Single Swaps in a Minibinder Against a PBP Domain-Containing Protein

The target is a PBP domain-containing protein from Acidobacteriota, and the binder is a minibinder of 65 residues.

Target sequence: MLNVQTRLAIAIAAVWIAGNATVPAALSQTSDIAVVVNEKNPVKNLSSQEVRNIFAGDRRSWPGGLPIKLFVRAPDAHERAVLLKLLGMSESDYKNYWTAKIFRGEVQSEPIALFSNGMQKEAIKAYPGAVALVNMQDVKPGMKMVKVEGHLPGEEGYPFN

Starting binder sequence: MTIEELKLRFVDLVVEYLKRQAQKGKLEGKNEEDEKEALRKEIEEKVEDKKIAEVFLEFLEEIFA

Predicted starting complex, target first:
């Protein structure tokens, strides 16, 4: 049985072949990973470098001084793979990276790893400074998507997939 | 207390539990079912009001459903 992502890709391809219709690039980007924040966070856009700095723990506050609260998916989720890719790390590198930052006193703890998209939604809603990576298909009310390099997930030029 | 306020307290309990387990290195190798059961026990141990605990257990089922 094909998974949902594969079935959506097949459906998009069938539309392009059968209809001659120009389908916006947004329909071909079903696996994009959104950067989401709390709905009260006013941030609208981040560069790819700013996203990397946030998830590496190198940027610790939002403008205005609100502390950034990182939430990440537990290992084996697609969002986890995208996190590791944007950081340029293996799982082992990631563990060592955060261990070292804690020993140097740069952060008090590694990012909280969450095991479901339902929990990510609730964490984003609960913490004004929260930021997480969420598959665009799983973005729910209460999560605010942030543009990256001026693009929303699903748009041409969006960098995280 | 409202449902929204109870959910915030539930999220705090879960986040603090996961933080403690990560500091102890106990999250590696666990599956989703094991995590759900561990959280059930945490709720039953830490939440003294049985009505609140029952609500938290309902929230737990929701996030794993």
């Amino acid at each position: 049985m094909l998974n949902v992502q594969t079935r959506l890709a097949i459906a998009i391809a069938a539309v392009w072949i059968a209809g001659n219709a120009t389908v916006p690039a947004a329909l071909s980007q079903t696996s994009d990973i959104a950067v989401v924040v709390n709905e009260k966070n006013p941030v609208k856009n981040l560069s790819s470098q700013e996203v990397r700095n946030i998830f590496a723990g190198d940027r610790r506050s939002w403008p205005g001084g609100l502390p950034i609260k990182l939430f990440v998916r537990a290992p084996d989720a697609h969002e986890r793979a995208v996190l590791l890719k944007l950081l340029g790390m293996s799982e082992s590198d990631y563990k060592n990276y955060w261990t070292a930052k804690i020993f140097r006193g740069e952060v008090q703890s590694e990012p909280i790893a969450l095991f479901s998209n339902g929990m990510q939604k609730e964490a984003i809603k609960a913490y004004p400074g929260a930021v997480a990576l969420v598959n665009m298909q799983d973005v729910k009310p209460g999560m605010k998507m942030v543009k990256v390099e001026g693009h929303l997930p699903g748009e041409e030029g969006y960098p995280f997939n | 207390m409202t449902i929204e306020e109870l959910k915030l307290r539930f999220v705090d309990l879960v986040v603090e539990y996961l933080k403690r387990q990560a500091q102890k290195g106990k999250l590696e190798g666990k599956n989703e079912e094991d995590e759900k059961e561990a959280l059930r026990k945490e709720i039953e141990e830490k939440v003294e009001d049985k009505k609140i605990a029952e609500v938290f257990l309902e929230f737990l089922e929701e996030i794993f459903a």

The structures and the outcomes described here were all computed, not measured, and any of them could be mistaken.

The first trial was p.Lys7Leu. Lys7 sat in the binder's first helix, where its long, positively charged side chain lay against Glu122, an acidic residue in a helix of the target. The starting design served as the reference. The swap was predicted to destabilize the complex by a large margin, so the reference stayed as it was. The model gave no trustworthy position for Leu7, so its new contacts could not be read. A likely reason is charge: leucine is greasy and neutral, and offers nothing to an acidic partner.

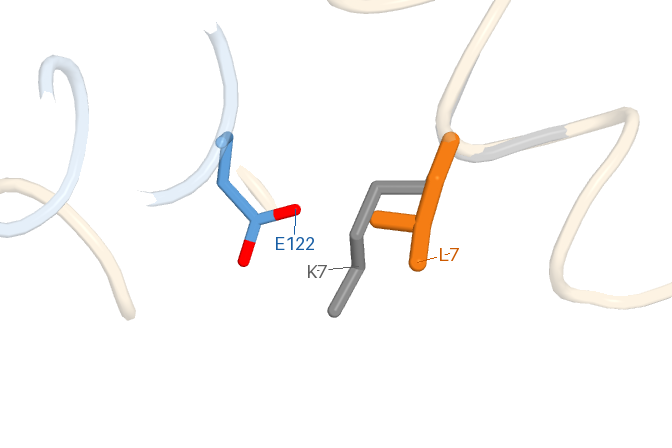
Close-up of p.Lys7Leu laid onto the earlier design's pose, with the old side chain in gray, the new one in orange and the target's Glu122 in blue. These views use one predicted model apiece and draw its polar contacts as dashes; a bond that most other predictions lack is treated as absent in the text.

The second trial returned to the same position with p.Lys7Phe. The residue being replaced was again Lys7, resting against the target's Glu122. Phenylalanine is much bulkier than leucine and aromatic, but equally uncharged. The predicted effect was strongly negative, and the reference was kept. Here too the model was unsure where the new side chain would go. The result is consistent with a need for positive charge beside Glu122, which an aromatic ring does not supply.

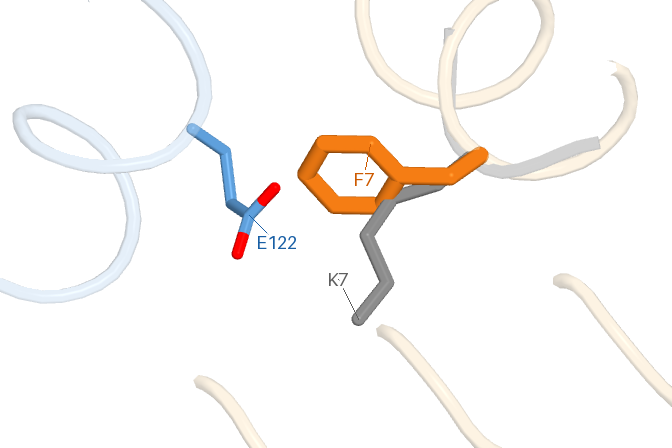
Close-up of p.Lys7Phe laid onto the earlier design's pose, with the target's Glu122 drawn.

The third trial moved about one helical turn along, to p.Asp12His. Asp12, also in the first helix, made a hydrogen bond to Tyr127, a loop residue of the target. The variant scored above the reference and replaced it, so His12 was carried forward. In the new model His12 packed against Tyr127 in place of the hydrogen bond, while the neighboring Val11 gave up its own contact with that tyrosine. Histidine's flat aromatic ring may simply suit an aromatic partner better than aspartate's small charged group.

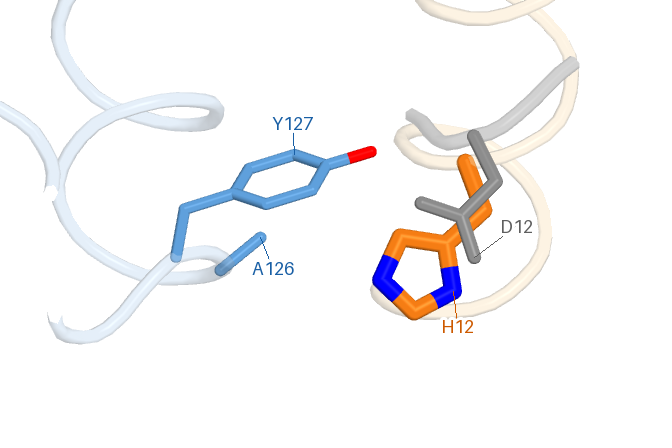
Close-up of p.Asp12His, with the target's Ala126 and Tyr127 drawn.

The fourth trial was p.Ile63Leu, near the end of the binder's third helix. Ile63 did two jobs: its backbone hydrogen-bonded to the target's Ser116, and its side chain packed on Gly118 and Met119. Leucine has the same number of atoms and is just as greasy, differing only in where it branches. Even so, the swap was predicted to destabilize the complex, and Ile63 was retained. The backbone hydrogen bond survived and Leu63 still met Met119, but the contact with Gly118 disappeared. Elsewhere, Lys7 lost its packing on Glu122 and Val11 its packing on Met119. Since size and greasiness barely changed, the shape of the side chain probably mattered.

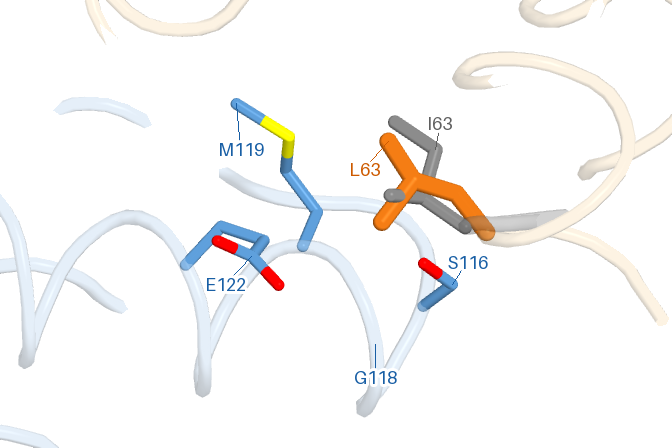
Close-up of p.Ile63Leu, with the target's Ser116, Gly118, Met119 and Glu122 drawn.

The fifth trial, p.Glu28Asp, tested a loop of the binder. Glu28 formed a salt bridge with Lys95, which lies in a helix of the target. Aspartate carries the same negative charge on a side chain one carbon shorter. The predicted effect was close to nil, and the reference did not change. Asp28 made no lasting contact with the target, perhaps because it was too short to reach. That the loss cost so little suggests that this salt bridge contributed only modestly to the predicted binding.

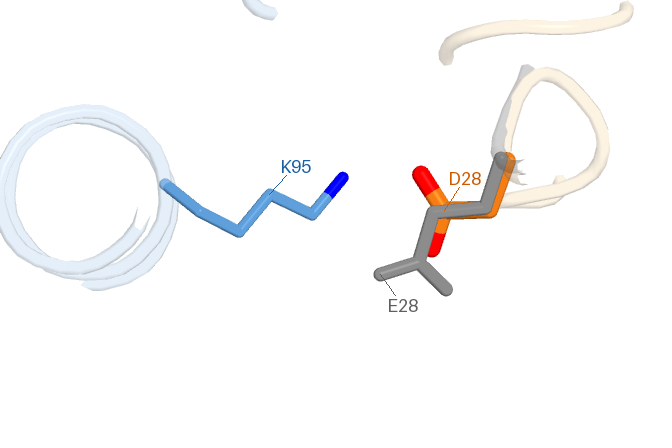
Close-up of p.Glu28Asp, with the target's Lys95 drawn.

The sixth trial went back to position 7 with p.Lys7Tyr. In the reference, Lys7 both packed on the target's Glu122 and formed a salt bridge with it. Tyrosine is large and aromatic like phenylalanine, but adds a polar hydroxyl. The variant scored far below the reference and was set aside. Once more the model could not place the new side chain with any assurance. Tyrosine's hydroxyl brings some polarity but no positive charge, which may be why it could not stand in for lysine.

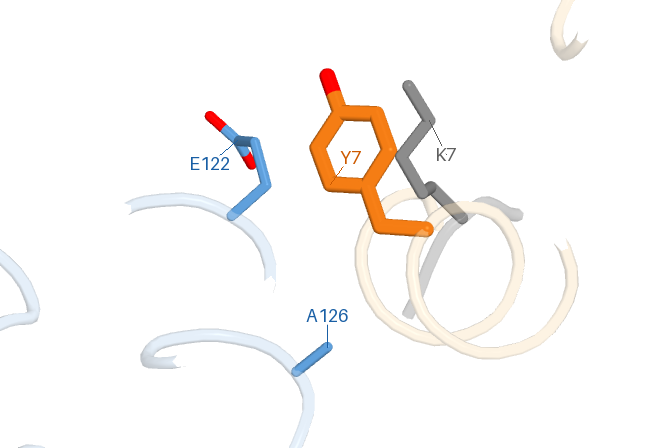
Close-up of p.Lys7Tyr, with the target's Glu122 and Ala126 drawn.

The seventh trial was p.Lys19Gln, toward the far end of the first helix. Lys19 did little at the interface, only grazing Ile112 in a strand of the target. The swap was predicted to stabilize the complex, and Gln19 joined His12 in the reference. The new side chain hydrogen-bonded to the target's Lys69 and Ser109 and packed more fully on Ile112. Glutamine is polar but neutral, so it can sit near the positively charged Lys69 without the repulsion a second lysine would bring.

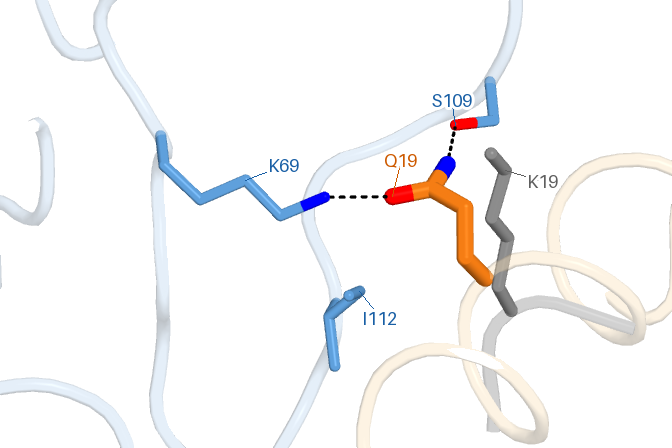
Close-up of p.Lys19Gln, with the target's Lys69, Ser109 and Ile112 drawn.

The eighth trial, p.Val15Tyr, put a large side chain in the middle of the first helix. Val15 was a small, greasy residue packed on the target's Phe71 and Tyr127. The predicted effect was negative, and Val15 stayed. This was not for want of contacts: Tyr15 touched Phe71, Leu114, Met119, Ala123 and Tyr127, and its side chain hydrogen-bonded to the backbone of Met119. Phe64 also gained packing on Met119. But Lys7 lost its packing on Glu122, and Val11 and Val14 both came away from Met119. The bulk of tyrosine may have displaced neighbors whose contacts were worth more than those it made.

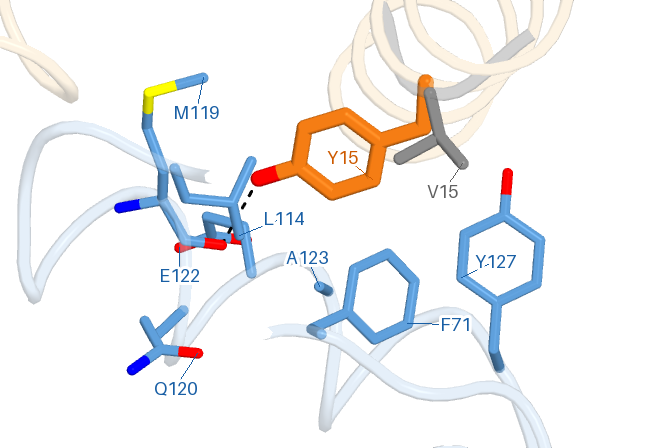
Close-up of p.Val15Tyr, with the target's Phe71, Leu114, Met119, Gln120, Glu122, Ala123 and Tyr127 drawn.

The ninth trial was p.Asn31His, in the loop between the first two helices. Asn31 made only a marginal contact with Phe115, a loop residue of the target. The variant scored below the reference, which therefore remained in place. His31 had no lasting contact with the target at all. Losing so faint a touch hardly accounts for the drop, and the contacts offer no better explanation.

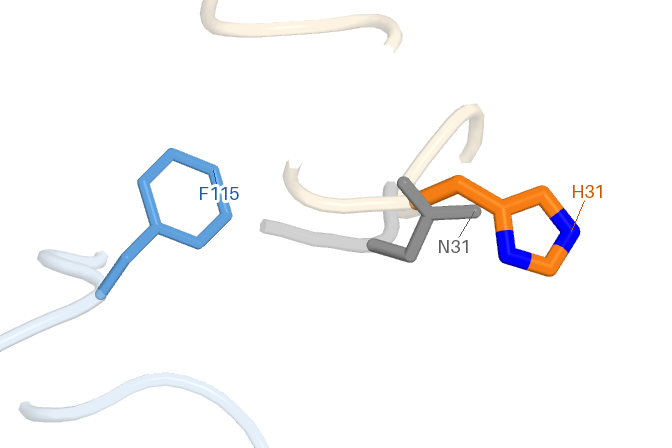
Close-up of p.Asn31His, with the target's Phe115 drawn.

The tenth trial was p.Lys7His, again replacing the lysine that lay against the target's Glu122. Histidine can carry a positive charge, though near neutral pH it is mostly uncharged. The swap was predicted to destabilize the complex severely, and Lys7 was kept. His7 made only slight contact with Glu122. A side chain that is shorter than lysine and only partly charged seems a weak partner for this glutamate.

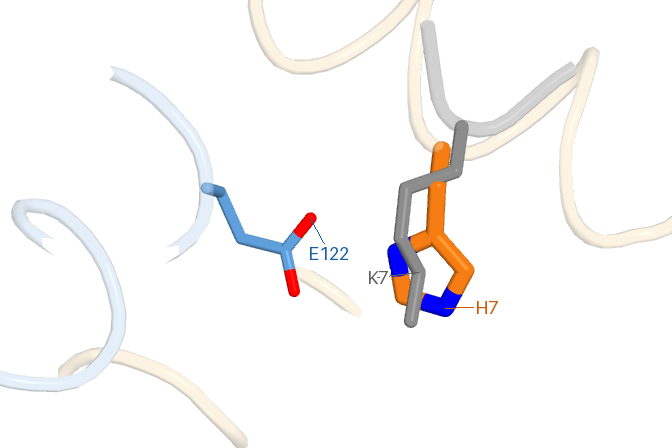
Close-up of p.Lys7His, with the target's Glu122 drawn.

The eleventh trial, p.Glu35Val, was the first in the binder's second helix. Glu35 packed against the target's Phe115, placing a charged side chain beside a greasy aromatic one. The predicted effect was positive and large, and Val35 became part of the reference alongside His12 and Gln19. Val35 touched the same phenylalanine. Around it, Leu18 moved its packing from Ile112 to Met119, Phe64 gained contacts with Ser116 and Met119, and Val11 lost its contact with Met119. The likeliest reason is polarity: an uncharged, greasy side chain suits Phe115 better than a carboxylate does.

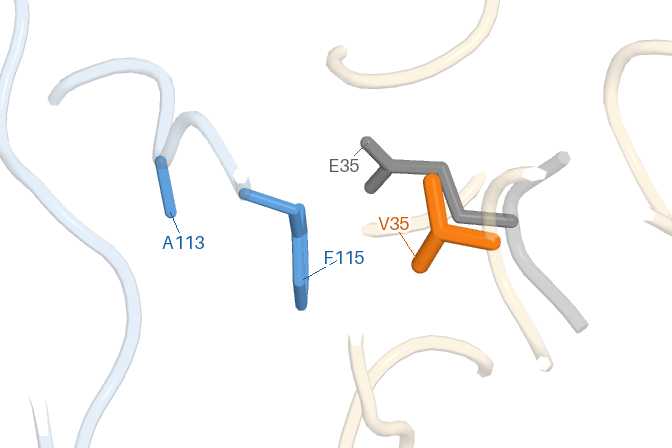
Close-up of p.Glu35Val, with the target's Ala113 and Phe115 drawn.

The twelfth trial, p.Glu44Leu, lay further along the second helix. Glu44 had no lasting contact with the target, so the swap exchanged a charged residue for a greasy one away from the interface. The variant scored level with the reference, which was left unchanged. Leu44 did not touch the target either, which fits the flat result.

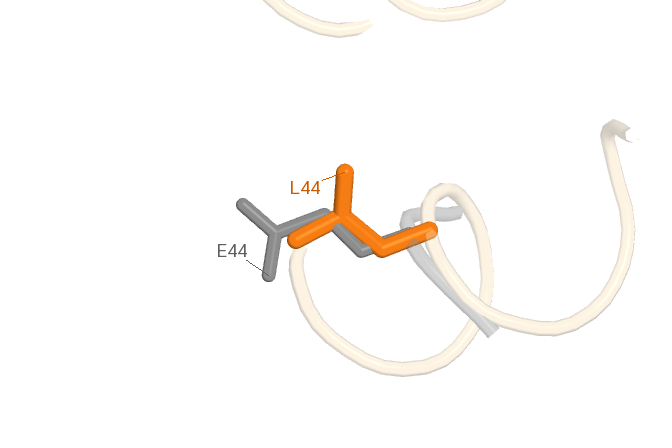
Close-up of p.Glu44Leu, where no target residue is close enough to be drawn.

The thirteenth trial was p.Val11Thr. Val11, in the first helix, packed on the target's Glu122 and Ala126. Threonine is nearly the same size and shape, with a hydroxyl in place of one methyl group. There was next to no predicted effect, and Val11 was retained. Thr11 packed on the same two residues. With the contacts preserved, the added polarity apparently neither helped nor hurt.

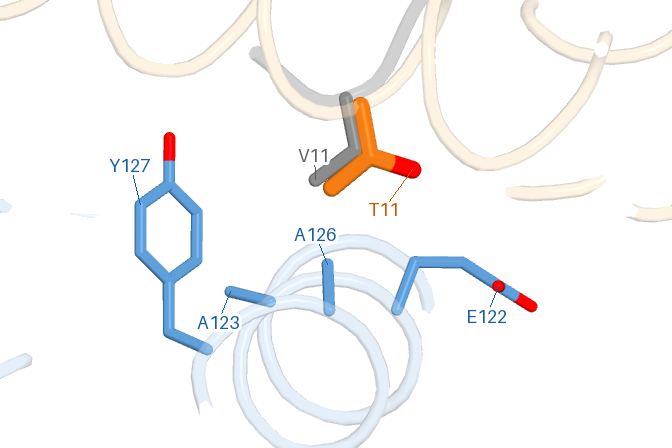
Close-up of p.Val11Thr, with the target's Glu122, Ala123, Ala126 and Tyr127 drawn.

The fourteenth trial was p.Lys7Arg, at the position where Lys7 held its salt bridge with the target's Glu122. Arginine is also long and positively charged. This time the predicted outcome was about even with the reference, and lysine stayed. Arg7 kept the salt bridge and packed on Glu122 as well. Of the residues tried here, arginine was the only one to keep a full positive charge, and the only one not to bring a heavy predicted loss.

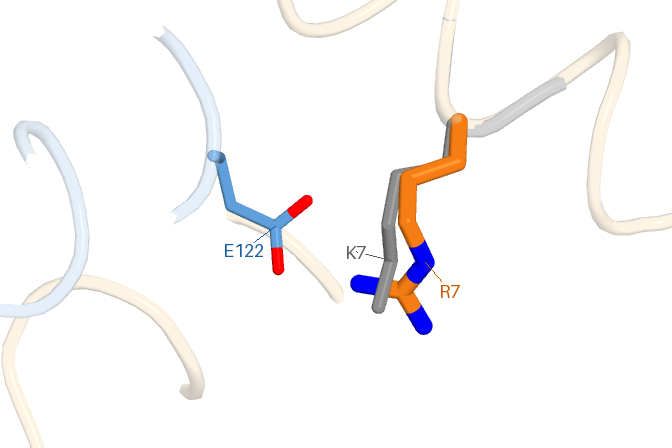
Close-up of p.Lys7Arg, with the target's Glu122 drawn.

The fifteenth trial, p.Gln19Asn, revisited a residue introduced earlier. Gln19 now hydrogen-bonded to the target's Ser109 and packed on Ile112. Asparagine has the same amide group on a shorter side chain. The two designs came out roughly equal, and Gln19 remained. Asn19 still packed on Ile112 but lost the hydrogen bond to Ser109, while Ile63 gained a backbone-to-backbone hydrogen bond with Met119 and lost its packing on Gly118. The hydrogen bond to Ser109 may therefore be helpful without being essential.

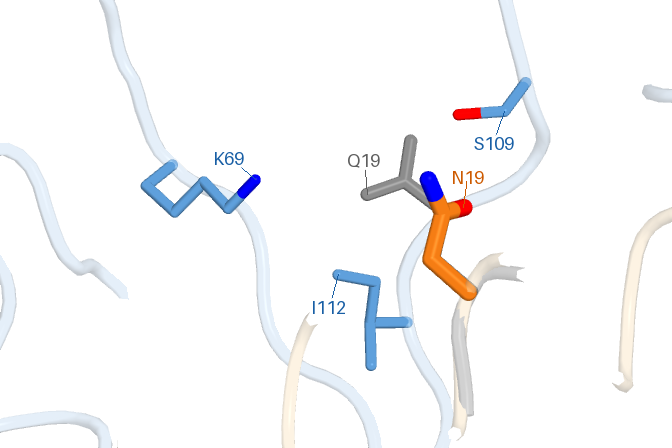
Close-up of p.Gln19Asn, with the target's Lys69, Ser109 and Ile112 drawn.

The sixteenth trial was p.Gln23Thr, near the end of the first helix. Gln23 packed on the target's Ser109. Threonine is smaller but still polar. The swap made no appreciable difference to the prediction, and the reference stood. Thr23 only skimmed Ser109, as its smaller size might lead one to expect, so the original contact probably carried little weight.

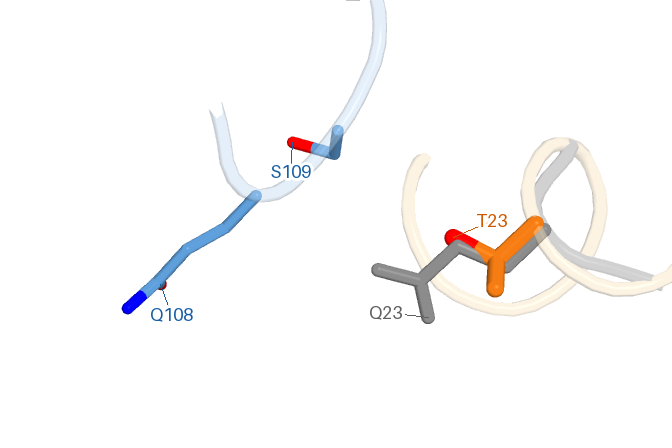
Close-up of p.Gln23Thr, with the target's Gln108 and Ser109 drawn.

The best design overall was thus the starting binder with three swaps, p.Asp12His, p.Lys19Gln and p.Glu35Val, and it was predicted to bind far better than the start.

Final binder sequence: MTIEELKLRFVHLVVEYLQRQAQKGKLEGKNEEDVKEALRKEIEEKVEDKKIAEVFLEFLEEIFA

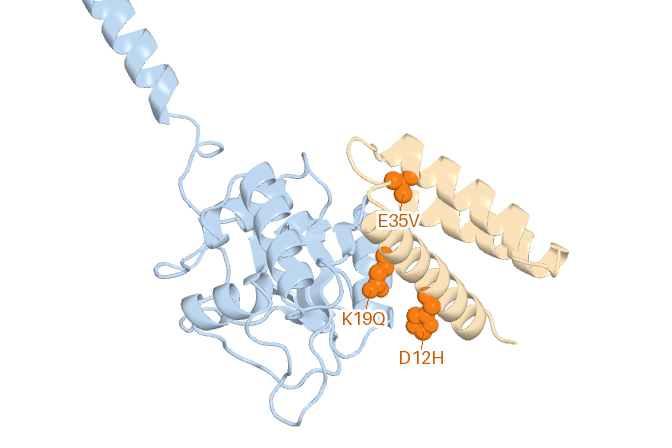
The whole final complex, with the target in pale blue, the binder in pale orange and the side chains that differ from the start as orange spheres.

What do the predictions favor against this target? Most of the interface is carried by one face of the binder's first helix, helped by Val35 in the second helix and Ile63 and Phe64 in the third. The firmest lesson concerns position 7, which faces the target's Glu122. It wants a long side chain with a full positive charge: lysine and arginine did about equally well, while leucine, phenylalanine, tyrosine and histidine all fared far worse.

Facing the target's greasy and aromatic residues, the predictions favor uncharged side chains of the right size. Valine was much preferred to glutamate at position 35, beside Phe115. Position 15 favored valine over tyrosine, a warning that more contacts do not guarantee a better design. Position 63 favored isoleucine over the very similar leucine. At position 12, histidine against Tyr127 improved on aspartate, though no other aromatic was tried. Position 19 favored a neutral polar residue over lysine, with glutamine and asparagine about equal.

Other positions were more forgiving. Changes at 11, 23, 28 and 44 made little predicted difference, while asparagine was preferred to histidine at 31 for reasons the contacts do not reveal. Leu8, Val14, Leu18 and Phe64 also touch the target in the final model, but none was varied, so their importance remains untested. Above all, the predictions advise against removing the positive charge opposite Glu122, placing a negative charge against Phe115, or crowding the middle of the first helix.